Designing a nanobody against a DUF493 protein

The target is a DUF493 domain-containing protein from Cytophagales, possibly just one domain of it. Its site consists mainly of a loop, the strand that follows it and part of another strand.

Target sequence: MKEKFNEAAFKERLEAQTSFPTLYPFKFIVPKKSLAELKALFPNRQLVFKDSSKGNYTSVSFQLMVPNSERILEVYRKAATVEGLIAL

Starting nanobody (VHH) sequence: QVQLVESGGGLVQAGGSLRLSCAASGFTYPISLMRWYRQAPGKEREWVAAILTSDGTTYYADSVKGRFTISRDNAKNTVYLQMNSLKPEDTAVYYCNVQVFPNPYTSIDYWGQGTQVTVSA

Here is the predicted structure of the unmutated complex.
């Protein structure tokens, strides 16, 4: 494991800015080859896709009703398992 | 102009009922989530109930489950909170909140000015 996202700092910032429960907007950028893997992790979501101009990457957006900041972190941890994924 | 107008607050005896309303107008984006919060004197604001406009799914804080019901009139962009079996602990200013998404990854919250609910023993 090379780098750990500073979850404590991110969680603190979320809690300062957000009134929970909230509908939280997630956005991920993935290589096209990884899109199927990402879709499999979020099978019951209304995913919105937008391809890059060259078609090598796809942005994936969805909104999820979340009760607290820990649930948001869980989604980011789950998404981070996807090869080549960048969280925005 | 965006407006949220709460109404229906007042004084009621314990065991009684009140129905709060929040009328939303002037929004250029569809409302995605409607919520009620409350704040008692000297306490932090707390969430009470929420409703998703997409499918009508409702959510409640444990302290109000079985007593309060959130509902929505899609045609009027109005959310309601039916409060039954009221307790003195429910005394608070009740705030309406709505959430819109101008694009899929940006949320904006709007807050009403609040309506007072007082439950006497």
């Amino acid at each position: 494991m090379k780098e750990k996202f500073n979850e404590a700092a991110f969680k603190e910032r979320l809690e300062a800015q957000t009134s929970f429960p909230t509908l939280y907007p997630f956005k991920f950028i993935v290589p096209k080859k990884s899109l199927a893997e990402l879709k499999a992790l979020f099978p019951n979501r209304q995913l919105v896709f937008k391809d890059s101009s060259k078609g090598n990457y796809t942005s994936v957006s969805f909104q999820l009703m979340v009760p607290n900041s820990e649930r948001i972190l869980e989604v980011y941890r789950k998404a981070a398992t996807v090869e080549g994924l960048i969280a925005l | 102009q965006v407006q949220l107008v709460e109404s229906g607050g007042g004084l009621v005896q314990a065991g009684g009922s009140l129905r709060l309303s929040c009328a939303a107008s002037g929004f250029t984006y569809p409302i995605s989530l409607m919520r009620w919060y409350r704040q008692a004197p000297g306490k932090e604001r707390e969430w009470v109930a929420a409703i998703l406009t997409s499918d009508g799914t409702t959510y409640y804080a444990d302290s109000v489950k079985g007593r309060f019901t959130i509902s929505r009139d899609n045609a009027k962009n109005t959310v309601y909170l039916q409060m039954n079996s009221l307790k003195p602990e429910d005394t608070a200013v009740y705030y309406c909140n709505v959430q819109v998404f101008p694009n899929p990854y940006t949320s904006i919250d709007y807050w009403g000015q609040g309506t007072q609910v007082t439950v006497s023993a």

Numbering is sequential along each chain and follows no antibody scheme. All structures and binding outcomes here come from computation, and none has been measured.

The target's loop, T18 to P21, offers backbone groups for hydrogen bonding. The strands present the nonpolar L23, P25 and M65 among the polar T22, K27 and Q63. Each trial mutates the nanobody and is compared with the baseline, the best design so far.

Trial 1 makes L52I in CDR2 and Y105T in CDR3. L52 rests on target L23, and Y105 on target K27. Computed binding goes up, and both mutations enter the baseline. I52 now lies against target M65, while T105 keeps the K27 contact. That contact apparently needs no large ring, though either mutation could be responsible for the gain.

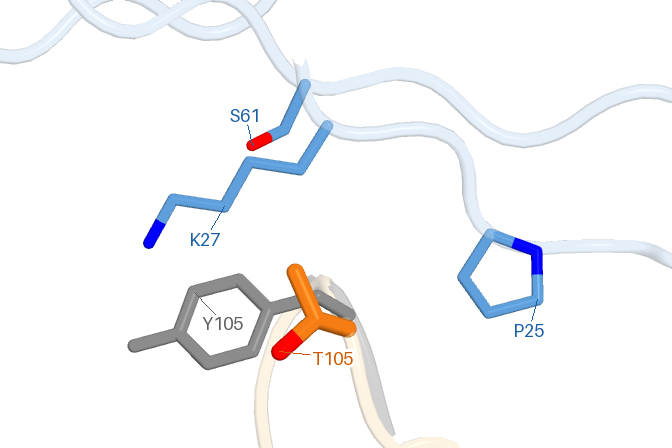
Y105T near target P25, K27 and S61, with the old side chain gray, the new one orange and target residues blue. Throughout, dashed lines are the polar contacts of just the one model drawn; the discussion ignores those that don't recur across predictions.

Trial 2 pairs I52Y with Q99N. I52 touches target M65, while Q99 in CDR3 hydrogen bonds to target T22 and the L23 backbone. The pair is predicted to diminish binding sharply, and no reliable bound structure emerges. Asparagine may be too short to make glutamine's bonds, or tyrosine may crowd the interface.

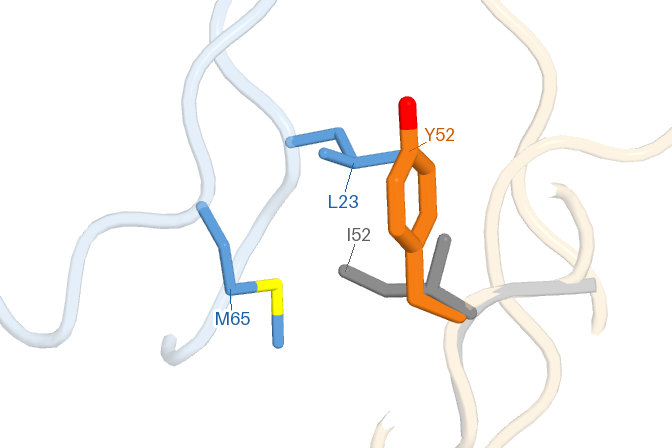
I52Y, drawn on the baseline's pose, with target L23 and M65.

Trial 3 combines Q99F, at that same hydrogen-bonding position, with D109L, at a CDR3 residue that grazes target S19. Computed binding drops steeply, and the nanobody's placement becomes uncertain. Phenylalanine cannot replace the amide's hydrogen bonds, a likely cost, although leucine may contribute.

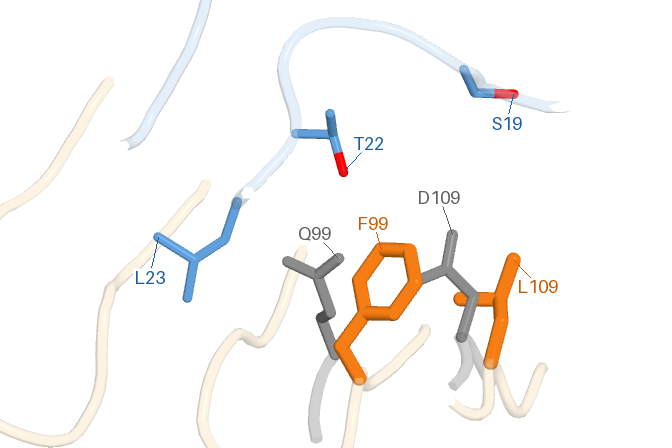
Q99F and D109L with target S19, T22 and L23.

Trial 4 makes D109E alone, lengthening the acid that just reaches target S19. This is predicted to boost binding and is carried forward. E109 hydrogen bonds to the backbone and side chain of S19, and binder Q99 gains packing against target L23. The charge is unchanged, so the benefit probably comes from the reach of an extra methylene group.

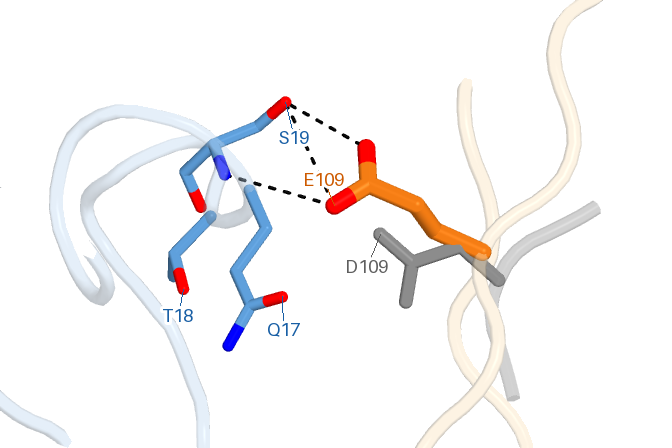
D109E beside target Q17, T18 and S19.

Trial 5 introduces L33N and F101L. L33 in CDR1 sits against target T22 and M65, and F101 in CDR3 covers target L23, P25 and Q63. Computed binding goes far down, leaving no dependable model of the complex. A polar amide is plausibly a poor partner for methionine, and leucine offers less surface than a ring.

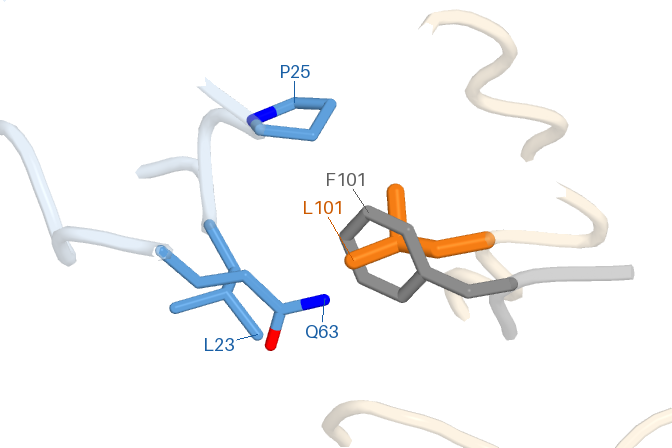
F101L with target L23, P25 and Q63.

Trial 6 makes F101Y, on the ring covering target L23, P25 and Q63, and T105I, next to target K27. Together they are predicted to diminish binding. Y101 keeps P25 and hydrogen bonds to the L23 backbone, but stops packing against L23 and Q63. Binder Q99 also loses its L23 packing, while I105 still meets K27. The hydroxyl may shift the ring, trading away more than it adds.

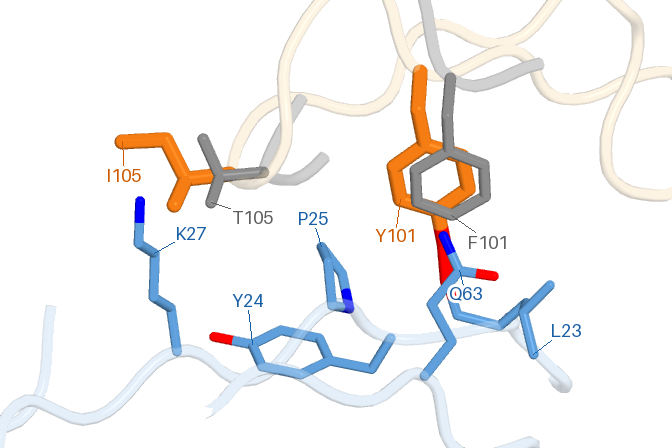
F101Y and T105I with target L23, Y24, P25, K27 and Q63.

Trial 7 tests S32L with Q99A. S32 in CDR1 only brushes target L23, whereas Q99 bonds to T22 and both bonds to and lies against L23. Computed binding falls heavily, and no bound arrangement is trustworthy. Every replacement of Q99 so far has ended this way, suggesting that its long amide matters, although each came with another mutation.

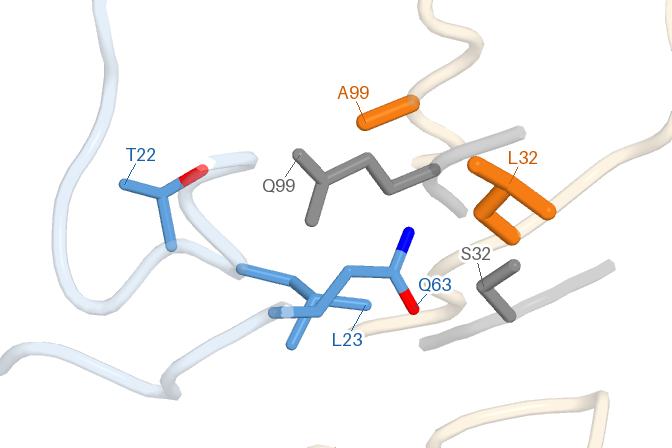
Q99A and S32L near target T22, L23 and Q63.

Trial 8 combines F101L, over target L23, P25 and Q63, with E109D, at the acid bonded to target S19. Computed binding goes down. L101 retains the ring's partners, but D109 scarcely reaches S19, and binder Q99 loses its backbone bond and packing with L23. Undoing trial 4 probably explains at least part of the decline, so leucine's own cost is unclear.

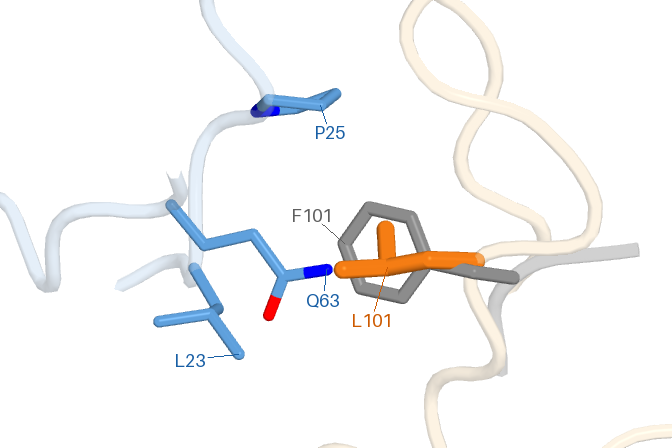
F101L beside target L23, P25 and Q63.

Trial 9 makes I52L and T58I in CDR2. In this baseline I52 only skims target L23 and M65, and T58 has no lasting target contact. Computed binding is about the same, and the baseline stands. L52 settles against L23, while I58 remains unengaged. Position 52 seems to accept either isomer.

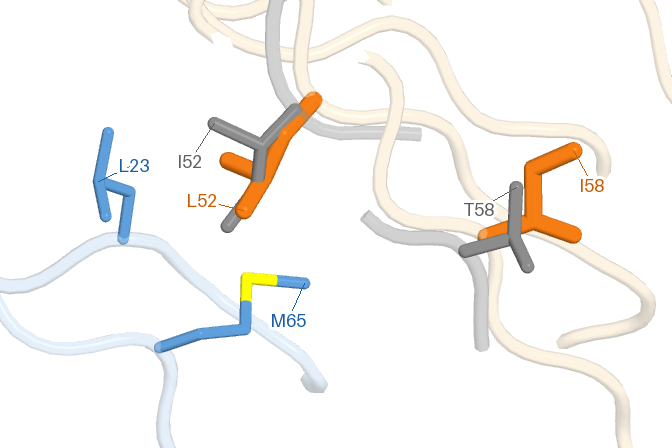
I52L and T58I with target L23 and M65.

Trial 10 introduces R35I and F101P. R35 in CDR1 hydrogen bonds to the backbone of target S19 and P21, and F101 spans L23, P25 and Q63. The mutations are predicted to diminish binding greatly, and the nanobody cannot be placed with confidence. Isoleucine's side chain donates no hydrogen bonds, and proline may reshape CDR3, so either could be responsible.

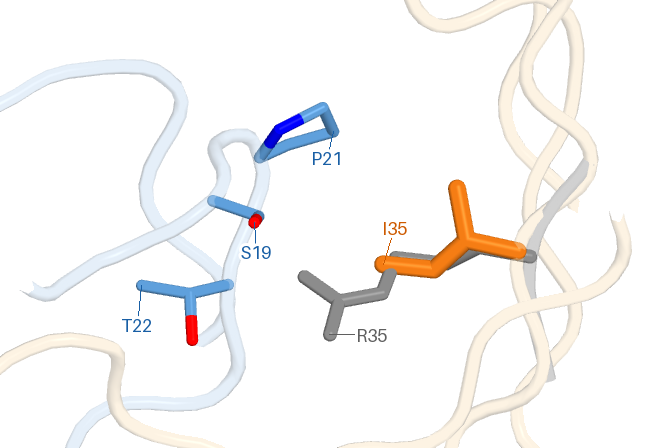
R35I, drawn on the baseline's pose, with target S19, P21 and T22.

Trial 11 makes A50V and Y59I in CDR2. A50 lightly touches target M65, and Y59 lies against it. Computed binding goes down steeply, with no convincing complex. Methionine's sulfur often sits well against aromatic rings, so losing tyrosine may be costly, or valine may not fit alanine's space.

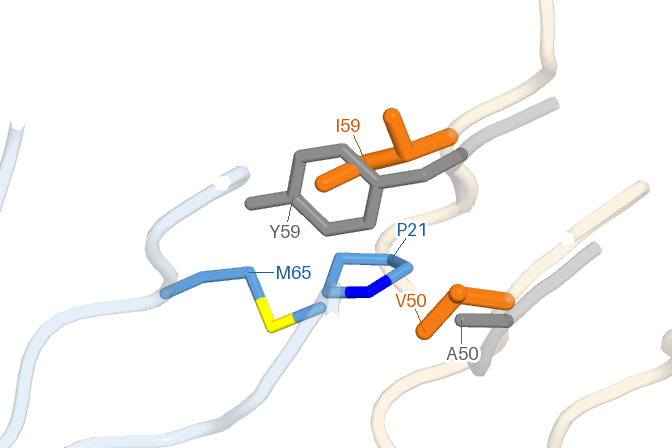
A50V and Y59I near target P21 and M65.

Trial 12 pairs L33I, against target T22 and M65, with F101M, against L23, P25 and Q63. A large drop in computed binding follows, and the bound geometry is unresolved. Both replacements are hydrophobic, which suggests that at least one of these positions also needs a particular shape.

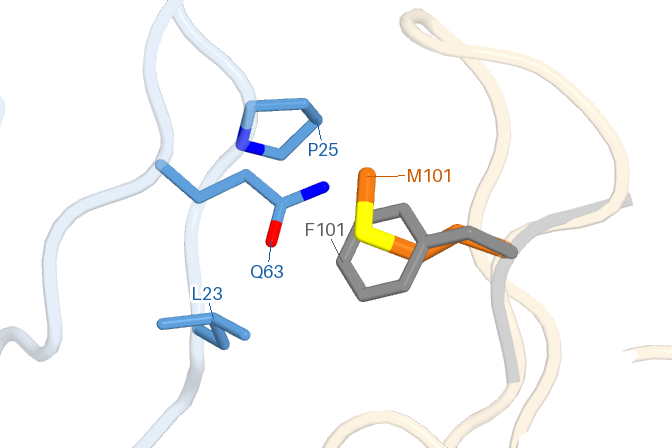
F101M with target L23, P25 and Q63.

Trial 13 makes Y29F, at a CDR1 residue with no consistent target contact, and T105Y, beside target K27. This is predicted to diminish binding. F29 remains unengaged, Y105 adds a hydrogen bond to its K27 contact, and binder Q99 loses packing with target L23. Read with trial 1, this suggests that threonine suits position 105 better than tyrosine, though neither trial isolates it.

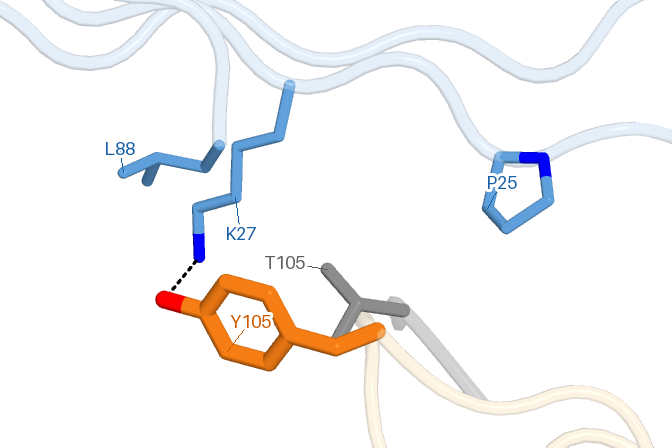
T105Y among target P25, K27 and L88.

Trial 14 changes only the serine that brushes target L23, with S32F. Computed binding goes down sharply, even though F32 packs against L23 and Q63. The added contacts do not explain the loss. Perhaps a bulky ring strains a region already occupied by binder F101.

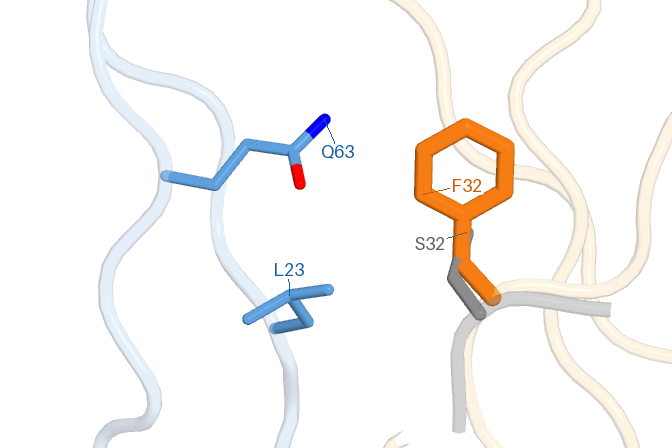
S32F beside target L23 and Q63.

Trial 15 makes N103T and S107T, at CDR3 positions without steady target contacts. The pair is predicted to boost binding and joins the baseline. T103 stays unengaged, but T107 rests on target P25. Binder I52 gains packing with target L23 and binder T105 with target L88, while Q99 loses its L23 packing. The added methyl of T107 plausibly suits proline's nonpolar ring, although T103 could help by shaping CDR3.

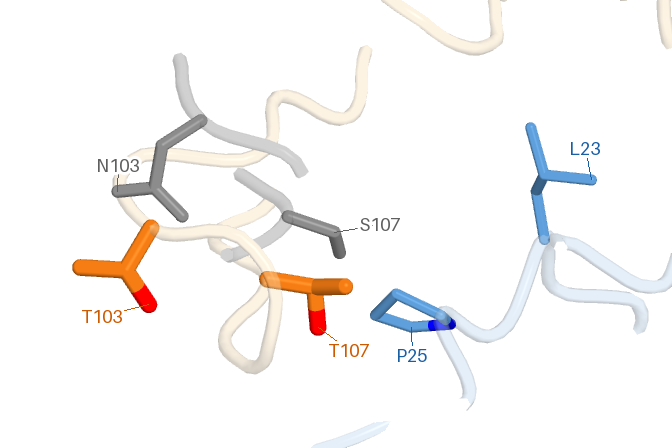
S107T and N103T with target L23 and P25.

Trial 16 makes R35Q alone. The arginine bonds to the backbone of target S19 and P21 and also lies against S19. Computed binding plunges, and no reliable placement remains. Glutamine can donate hydrogen bonds too, so the loop seems to require arginine's reach or its charged guanidinium group.

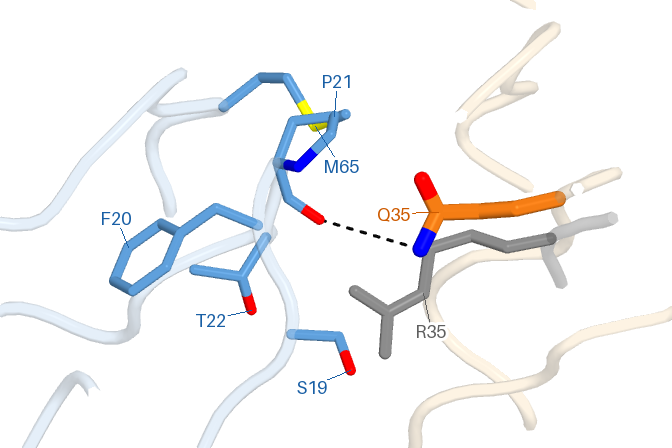
R35Q with target S19, F20, P21, T22 and M65.

Trial 17 combines S32P, at the edge of target L23, with F101L, over L23, P25 and Q63. These are predicted to diminish binding severely. P32 presses against L23, but L101 only grazes P25 and Q63. Binder I52 and T105 lose their packing with target L23 and L88, respectively. A stiffer CDR1, the missing ring or both may loosen the fit.

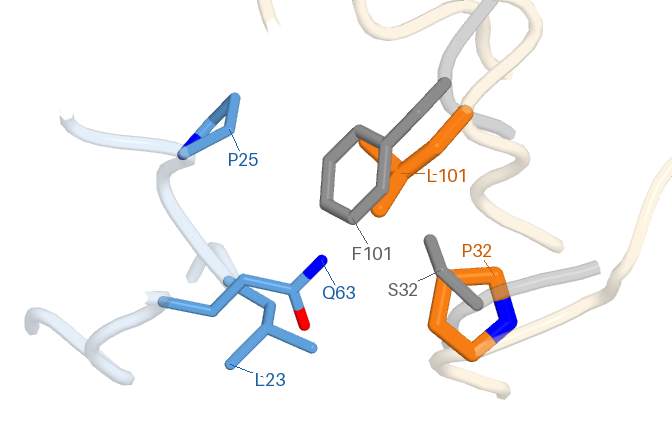
F101L and S32P near target L23, P25 and Q63.

The best design overall comes from trial 15 and carries L52I, N103T, Y105T, S107T and D109E. Its computed binding is far above that of the start, and its interface is predicted with moderate confidence.

Final sequence: QVQLVESGGGLVQAGGSLRLSCAASGFTYPISLMRWYRQAPGKEREWVAAIITSDGTTYYADSVKGRFTISRDNAKNTVYLQMNSLKPEDTAVYYCNVQVFPTPTTTIEYWGQGTQVTVSA

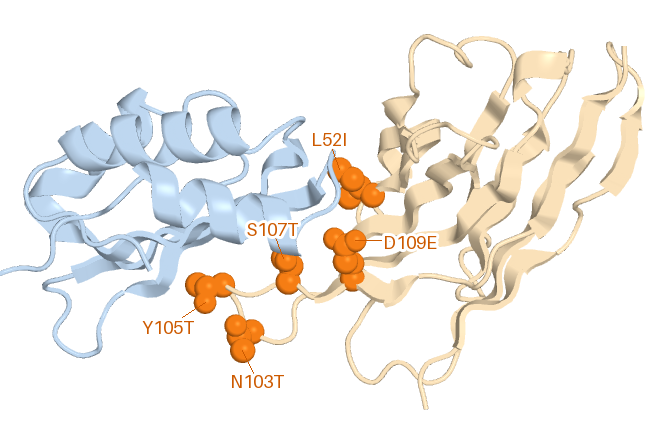
The final complex, with the target pale blue, the binder pale orange and side chains that differ from the start as orange spheres.

At the target's loop, the predictions favor long, hydrogen-bonding side chains on the binder: arginine at 35 and glutamate at 109, each supported by a single mutation. Framework Y37 and W47 also contact this loop but are untested. Along the strands, the evidence comes from paired mutations. It favors glutamine at 99 for target T22 and the L23 backbone, phenylalanine at 101 over L23, P25 and Q63, and leucine at 33 and tyrosine at 59 against M65. Isoleucine or leucine serves at 52, and threonines at 105 and 107 suit target K27, L88 and P25.

The predictions argue against shortening binder residues 35, 99 or 109, placing bulk at 32, or treating hydrophobic residues as interchangeable at 33 and 101. They favor keeping these central contacts and making modest adjustments around them.